Student: The target is a Stress-response A/B barrel domain-containing protein from Pseudomonadota, possibly just one domain of it.

Its sequence is: MTGPVRHIVMWRVGGDTREARAAARLKVKRAFEGLRGRVRGLTHVEVGIDISDVDYACDVVLVSEFETQADLEAYATHPEHLRVRQELGDLRIARFQVDYVAEPAASPALEPDRASRGELFAGA

The starting design, a 68-residue minibinder, is: NLEEVVEGMSDDEIIAFLEAYLESLAKLYRYIQKTGDGGAASLRALNKIEKEYLAAYDLAEEVKRRKK

How does it sit?

Tutor: All structures and binding effects here are inferred by computation, not observed. The binder's third helix makes most of the contacts. Its Leu43 rests on the target's strand at Ile93, Ala94 and Arg95, while Arg44 and Asn47 meet the loop at Asp90. Binder Glu50, Tyr53, Leu54, Tyr57 and Asp58 face a helical stretch from Thr77 to Gln86, with Glu50 and Asp58 forming salt bridges to target Arg85 and Arg83. From the binder's loop, Gly38 hydrogen-bonds backbone to backbone with Arg95.

Student: What does swapping binder Leu54 to Met do?

Tutor: The mutant comes out far behind the start in the prediction. Leu54 nestles among the target's Pro79, Leu82, Arg83 and Gln86, but with Met the binder cannot be placed reliably. Met is also hydrophobic, so shape probably matters here.

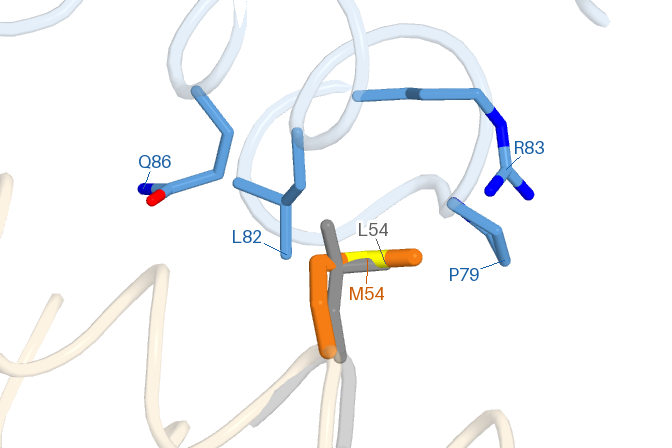
Leu54 to Met beside target Pro79, Leu82, Arg83 and Gln86, with the old side chain gray, the new one orange and target residues blue. These views use one predicted model apiece and draw its polar contacts as dashes; a bond that most other predictions lack is treated as absent in the text.

Student: And Arg30 to His together with Leu54 to Ile?

Tutor: That pair is predicted to bind worse. Binder Arg30, in the second helix, hydrogen-bonds to the backbone of target Glu73, which the shorter His may not reach. The mutant's position is uncertain, though, and this result cannot separate the two swaps.

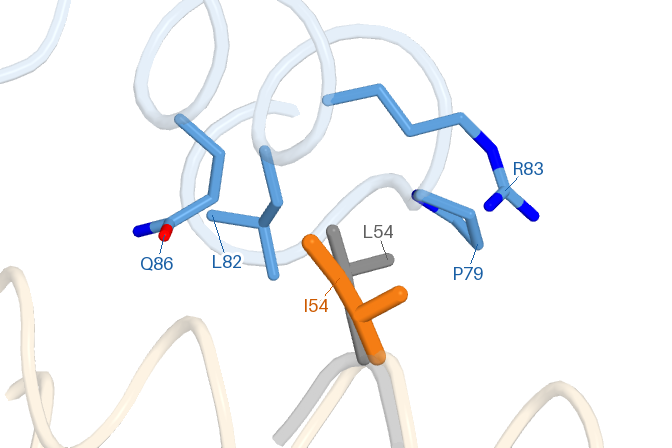
Leu54 to Ile, with target Pro79, Leu82, Arg83 and Gln86.

Student: What about Tyr57 to Leu?

Tutor: It is inferior by the score. Tyr57 lies against target Pro79, and with Leu no dependable arrangement emerges. Aromatic rings stack well on proline, which Leu presumably cannot imitate.

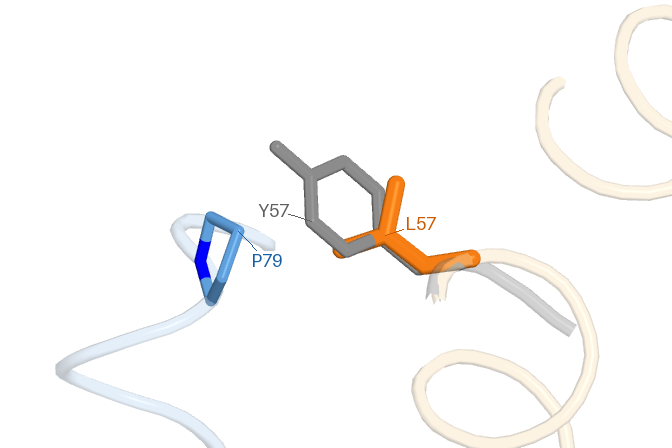
Tyr57 to Leu, next to target Pro79.

Student: How does Leu54 to Ile fare alone?

Tutor: It is a poorer predicted binder than the start, again with uncertain placement, so it is a setback even without the Arg30 swap. Ile branches closer to the backbone than Leu and may fit less well between target Pro79 and Leu82.

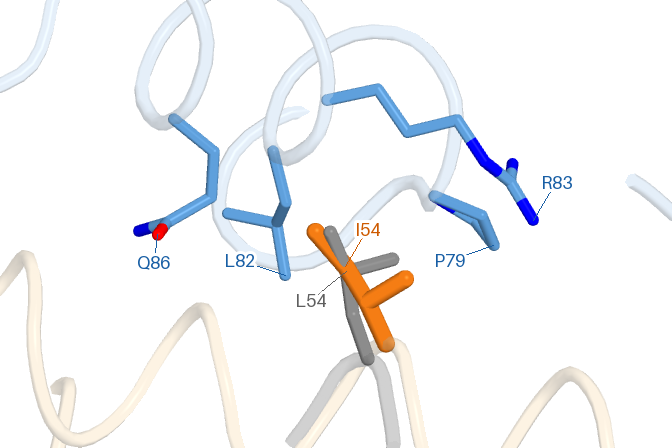
Leu54 to Ile, facing target Pro79, Leu82, Arg83 and Gln86.

Student: What happens with Asn47 to Leu?

Tutor: This mutant comes out ahead in the prediction and becomes the running best. Asn47 hydrogen-bonds to target Asp90 and the backbone of Gly89. Leu gives those up, keeps the backbone hydrogen bond to Gln86, and presses against Arg85 and Gly89. Binder Arg30 and Arg44 also lose their contacts with Glu73 and Asp90. Burying a nonpolar side chain seems worth more than these exposed interactions, for which water competes.

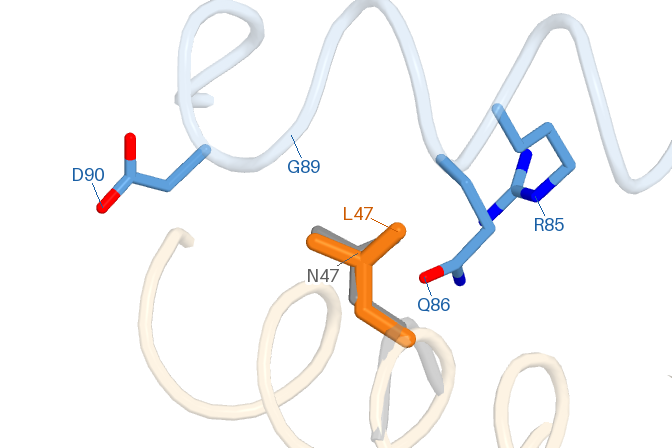
Asn47 to Leu, with target Arg85, Gln86, Gly89 and Asp90.

Student: With Leu47 in place, what about Glu50 to Phe?

Tutor: It is predicted to bind much worse. Glu50 lies along target Leu82 and Arg85 and pairs with the arginine's positive charge. Phe is bulky and neutral, and the binder finds no trustworthy position, plausibly because that salt bridge is gone.

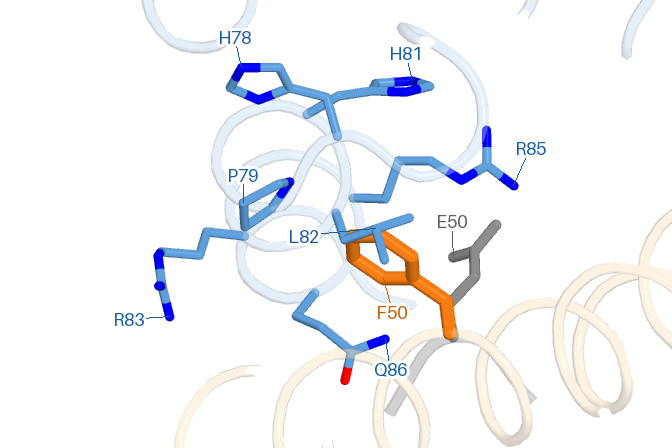
Glu50 to Phe, laid onto the earlier design's pose, near target Leu82, Arg85 and Gln86.

Student: And Leu46 to Glu?

Tutor: That is far superior by the score, giving a new running best. Leu46 only grazes target Arg85, whereas Glu forms salt bridges with both Arg85 and Arg95. A negative charge between these arginines probably explains the gain. Binder Tyr29 also settles against Thr77 and Leu82, and Arg44 returns to Asp90.

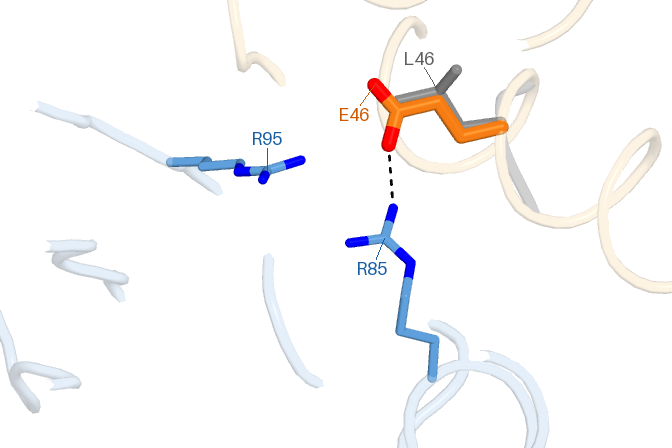
Leu46 to Glu, with target Arg85 and Arg95.

Student: What does Ile14 to Gln do?

Tutor: It is predicted to be harmless, with about the same result, so the running best stays. Neither side chain keeps any lasting contact with the target from this spot in the second helix.

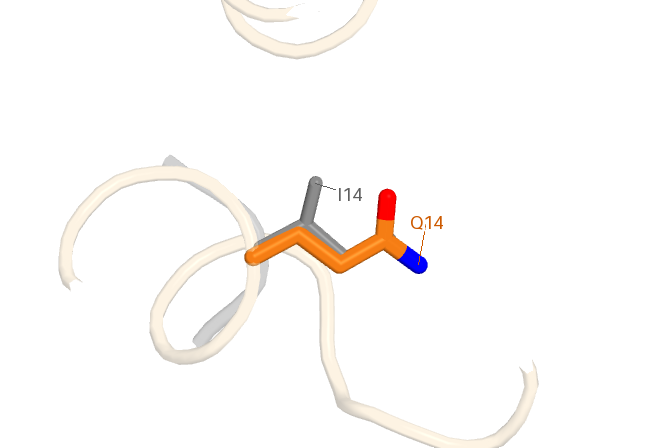
Ile14 to Gln, with no target residue close enough to draw.

Student: And Asn1 to Ser?

Tutor: The prediction is essentially unchanged, and the swap is not kept. This is the binder's very tip, where neither residue engages the target steadily.

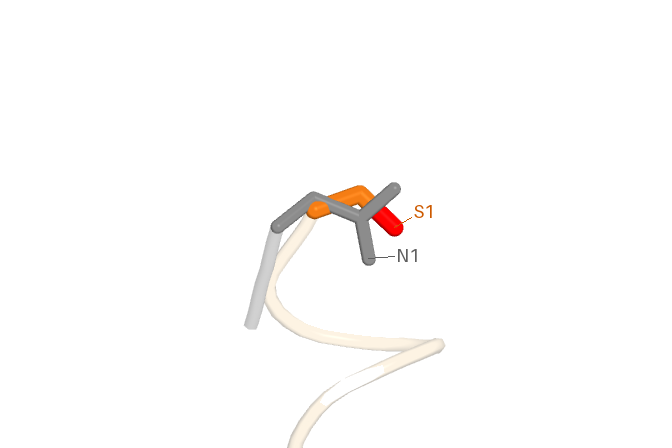
Asn1 to Ser, with no target residue near enough to show.

Student: How about Leu43 to Tyr plus Asp58 to Glu?

Tutor: Together they are predicted to be very harmful. Tyr43 hydrogen-bonds to target Trp11 and touches Arg85, Arg92 and Arg95, but abandons Leu43's contacts with Ile93 and Ala94. Binder Arg44 also leaves Asp90. Glu58 retains the salt bridge to Arg83, so I suspect the large ring more, though neither swap is isolated.

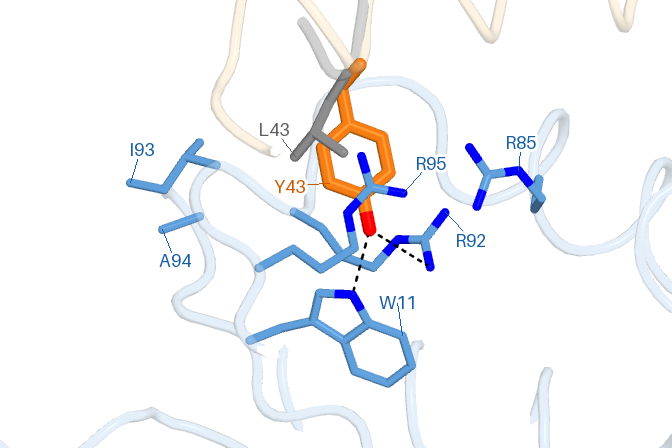
Leu43 to Tyr, among target Trp11, Arg85, Arg92, Ile93, Ala94 and Arg95.

Student: What about Gln33 to Lys with Glu50 to Phe?

Tutor: The mutant falls far behind in the prediction and cannot be placed with confidence. Binder Gln33 merely brushes target Arg95, where Lys could add repulsion. But Phe50 already fares badly alone on an earlier design, so we learn little about Lys33.

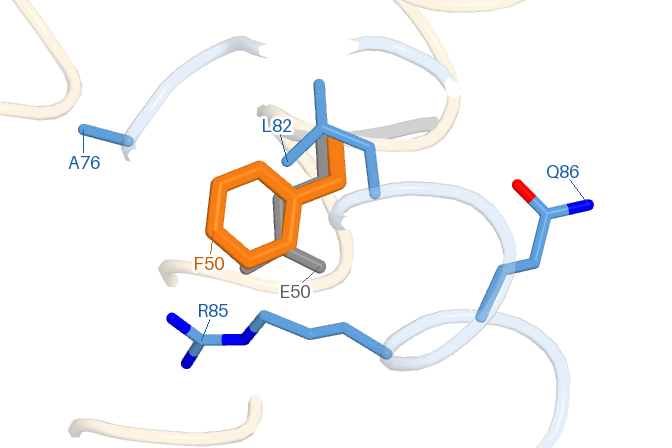
Glu50 to Phe, with target Ala76, Leu82, Arg85 and Gln86.

Student: And Glu50 to Arg?

Tutor: That makes a much poorer predicted binder. Arg50 still lies against target Leu82 and Arg85 and hydrogen-bonds to Gln86, but its positive charge now sits near Arg85 and Arg92. Binder Tyr29 and Arg44 lose contacts too. Along with the Phe result, this suggests position 50 needs its negative charge.

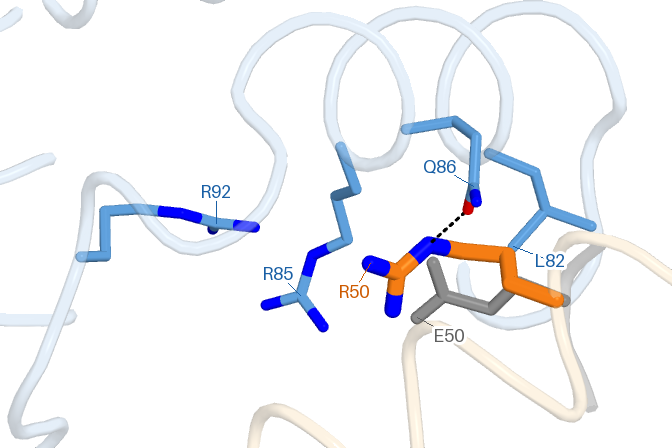
Glu50 to Arg, with target Leu82, Arg85, Gln86 and Arg92.

Student: What comes of Gly38 to Ser with Glu46 to Arg?

Tutor: By the score, it is far inferior. Ser38 preserves the backbone hydrogen bond to target Arg95 and adds contact with Phe96. Arg46 turns the salt bridges with Arg85 and Arg95 into like-charge encounters, while binder Tyr29 and Glu50 lose hydrogen bonds. Repulsion is the likelier cause, although Ser38's share is unknown.

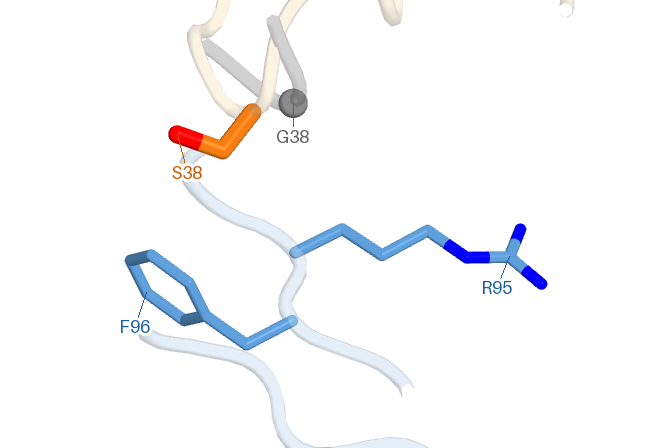
Gly38 to Ser, beside target Arg95 and Phe96.

Student: How does Leu54 to Asn do?

Tutor: It is predicted to bind far worse, with no reliable placement. Asn is a similar shape but polar, probably a poor partner for target Pro79, Leu82 and the carbon chain of Arg83. Given Met and Ile, the site seems to need both Leu's shape and its hydrophobicity.

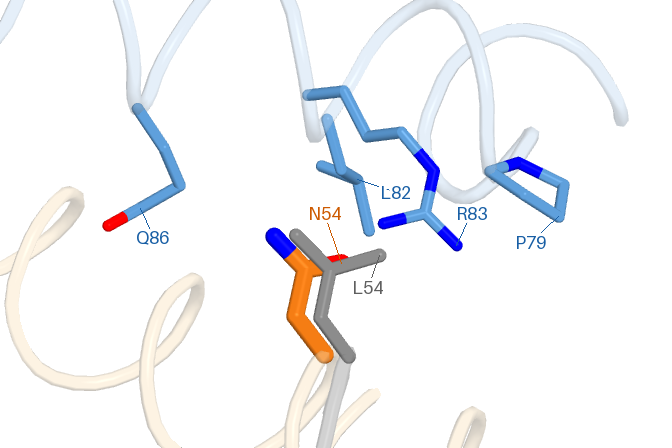
Leu54 to Asn, with target Pro79, Leu82, Arg83 and Gln86.

Student: And Tyr29 to Leu with Ala40 to Gln?

Tutor: The pair is predicted to be helpful and becomes the running best. Tyr29 rests on target Thr77 and Leu82 and hydrogen-bonds to Arg85, while Leu29 just skims Ala76 and Thr77. Gln40 keeps Ala's backbone hydrogen bond to Ile93 and also leans against that residue. Binder Arg44 gains a salt bridge with Asp90, and Glu50 loses its hydrogen bond to Gln86. The gains near the strand may outweigh the losses, but neither swap can be credited alone.

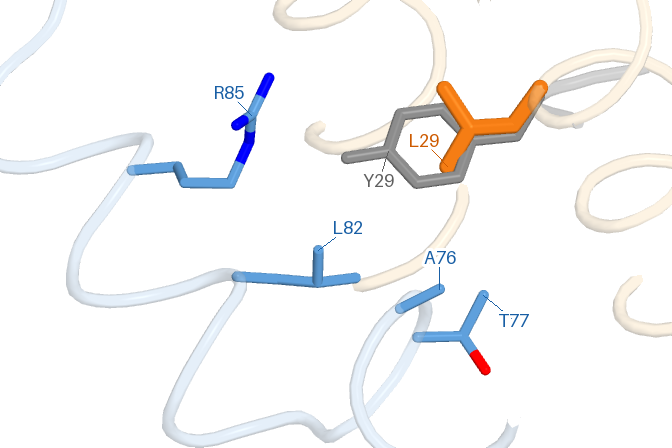
Tyr29 to Leu, with target Ala76, Thr77, Leu82 and Arg85.

Student: What does Leu47 to Phe do?

Tutor: It comes out behind the running best in the prediction. Phe still meets target Gln86 and Gly89 but loses Leu's contact with Arg85, and binder Arg44 no longer rests against Asp90. The rigid ring may fit this spot less closely.

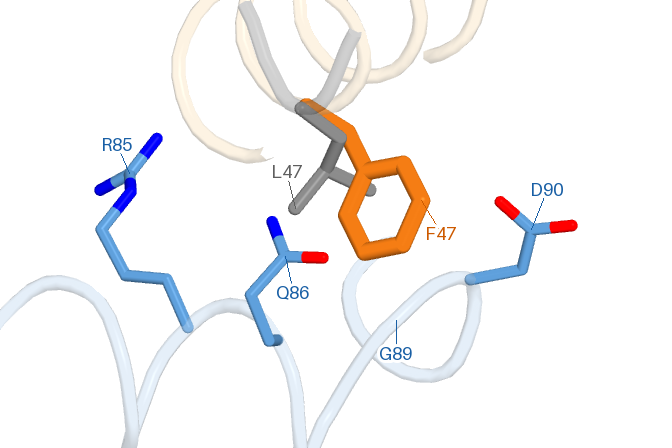
Leu47 to Phe, with target Arg85, Gln86, Gly89 and Asp90.

Student: And Leu43 to Phe?

Tutor: This mutant is predicted to bind worse. Phe keeps Leu's contacts with target Ile93, Ala94 and Arg95 and adds Trp11 and Arg92, so the contacts do not explain the drop. As with Tyr, a ring may be too bulky here.

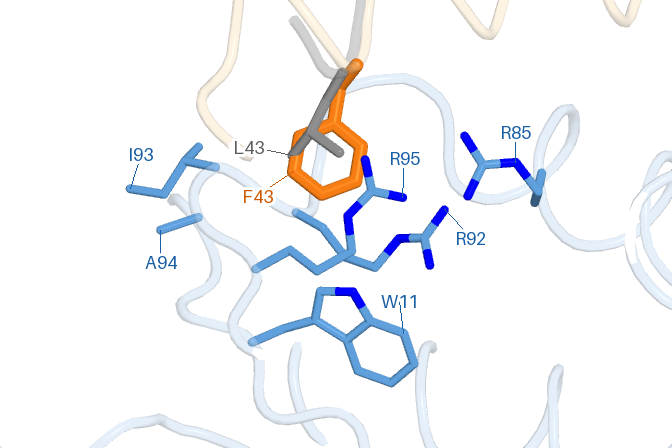
Leu43 to Phe, among target Trp11, Arg92, Ile93, Ala94 and Arg95.

Student: Which design is best overall?

Tutor: The one carrying Asn47 to Leu, Leu46 to Glu, Tyr29 to Leu and Ala40 to Gln. It is predicted to bind far better than the start, with a confidently modelled interface.

Its sequence is: NLEEVVEGMSDDEIIAFLEAYLESLAKLLRYIQKTGDGGQASLRAELKIEKEYLAAYDLAEEVKRRKK

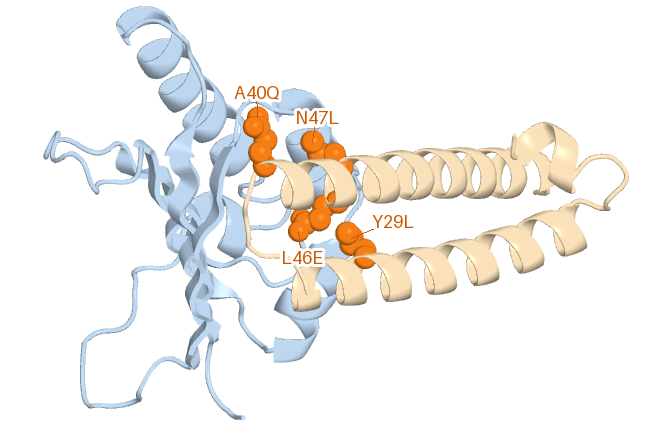
The whole final complex, with the target pale blue, the binder pale orange and side chains that differ from the start as orange spheres.

Student: So what does this target want from a binder?

Tutor: The predictions favor a helix that offers negative charges to the target's arginines: Glu46 to Arg85 and Arg95, and Glu50 to Arg85. Around those they favor Leu43 on the strand, Leu47 against Arg85 and Gly89, Leu54 against Pro79 and Leu82, and the ring of Tyr57 on Pro79.

The best design also has backbone hydrogen bonds from Gly38 and Gln40 to the strand, salt bridges from Arg44 to Asp90 and Asp58 to Arg83, and Tyr53 against Thr77 and Leu82, though their individual worth is untested.

The predictions argue against positive charge at binder positions 46 and 50, aromatic rings at 43, 47 and 50, Leu at 57, and Met, Ile or Asn at 54.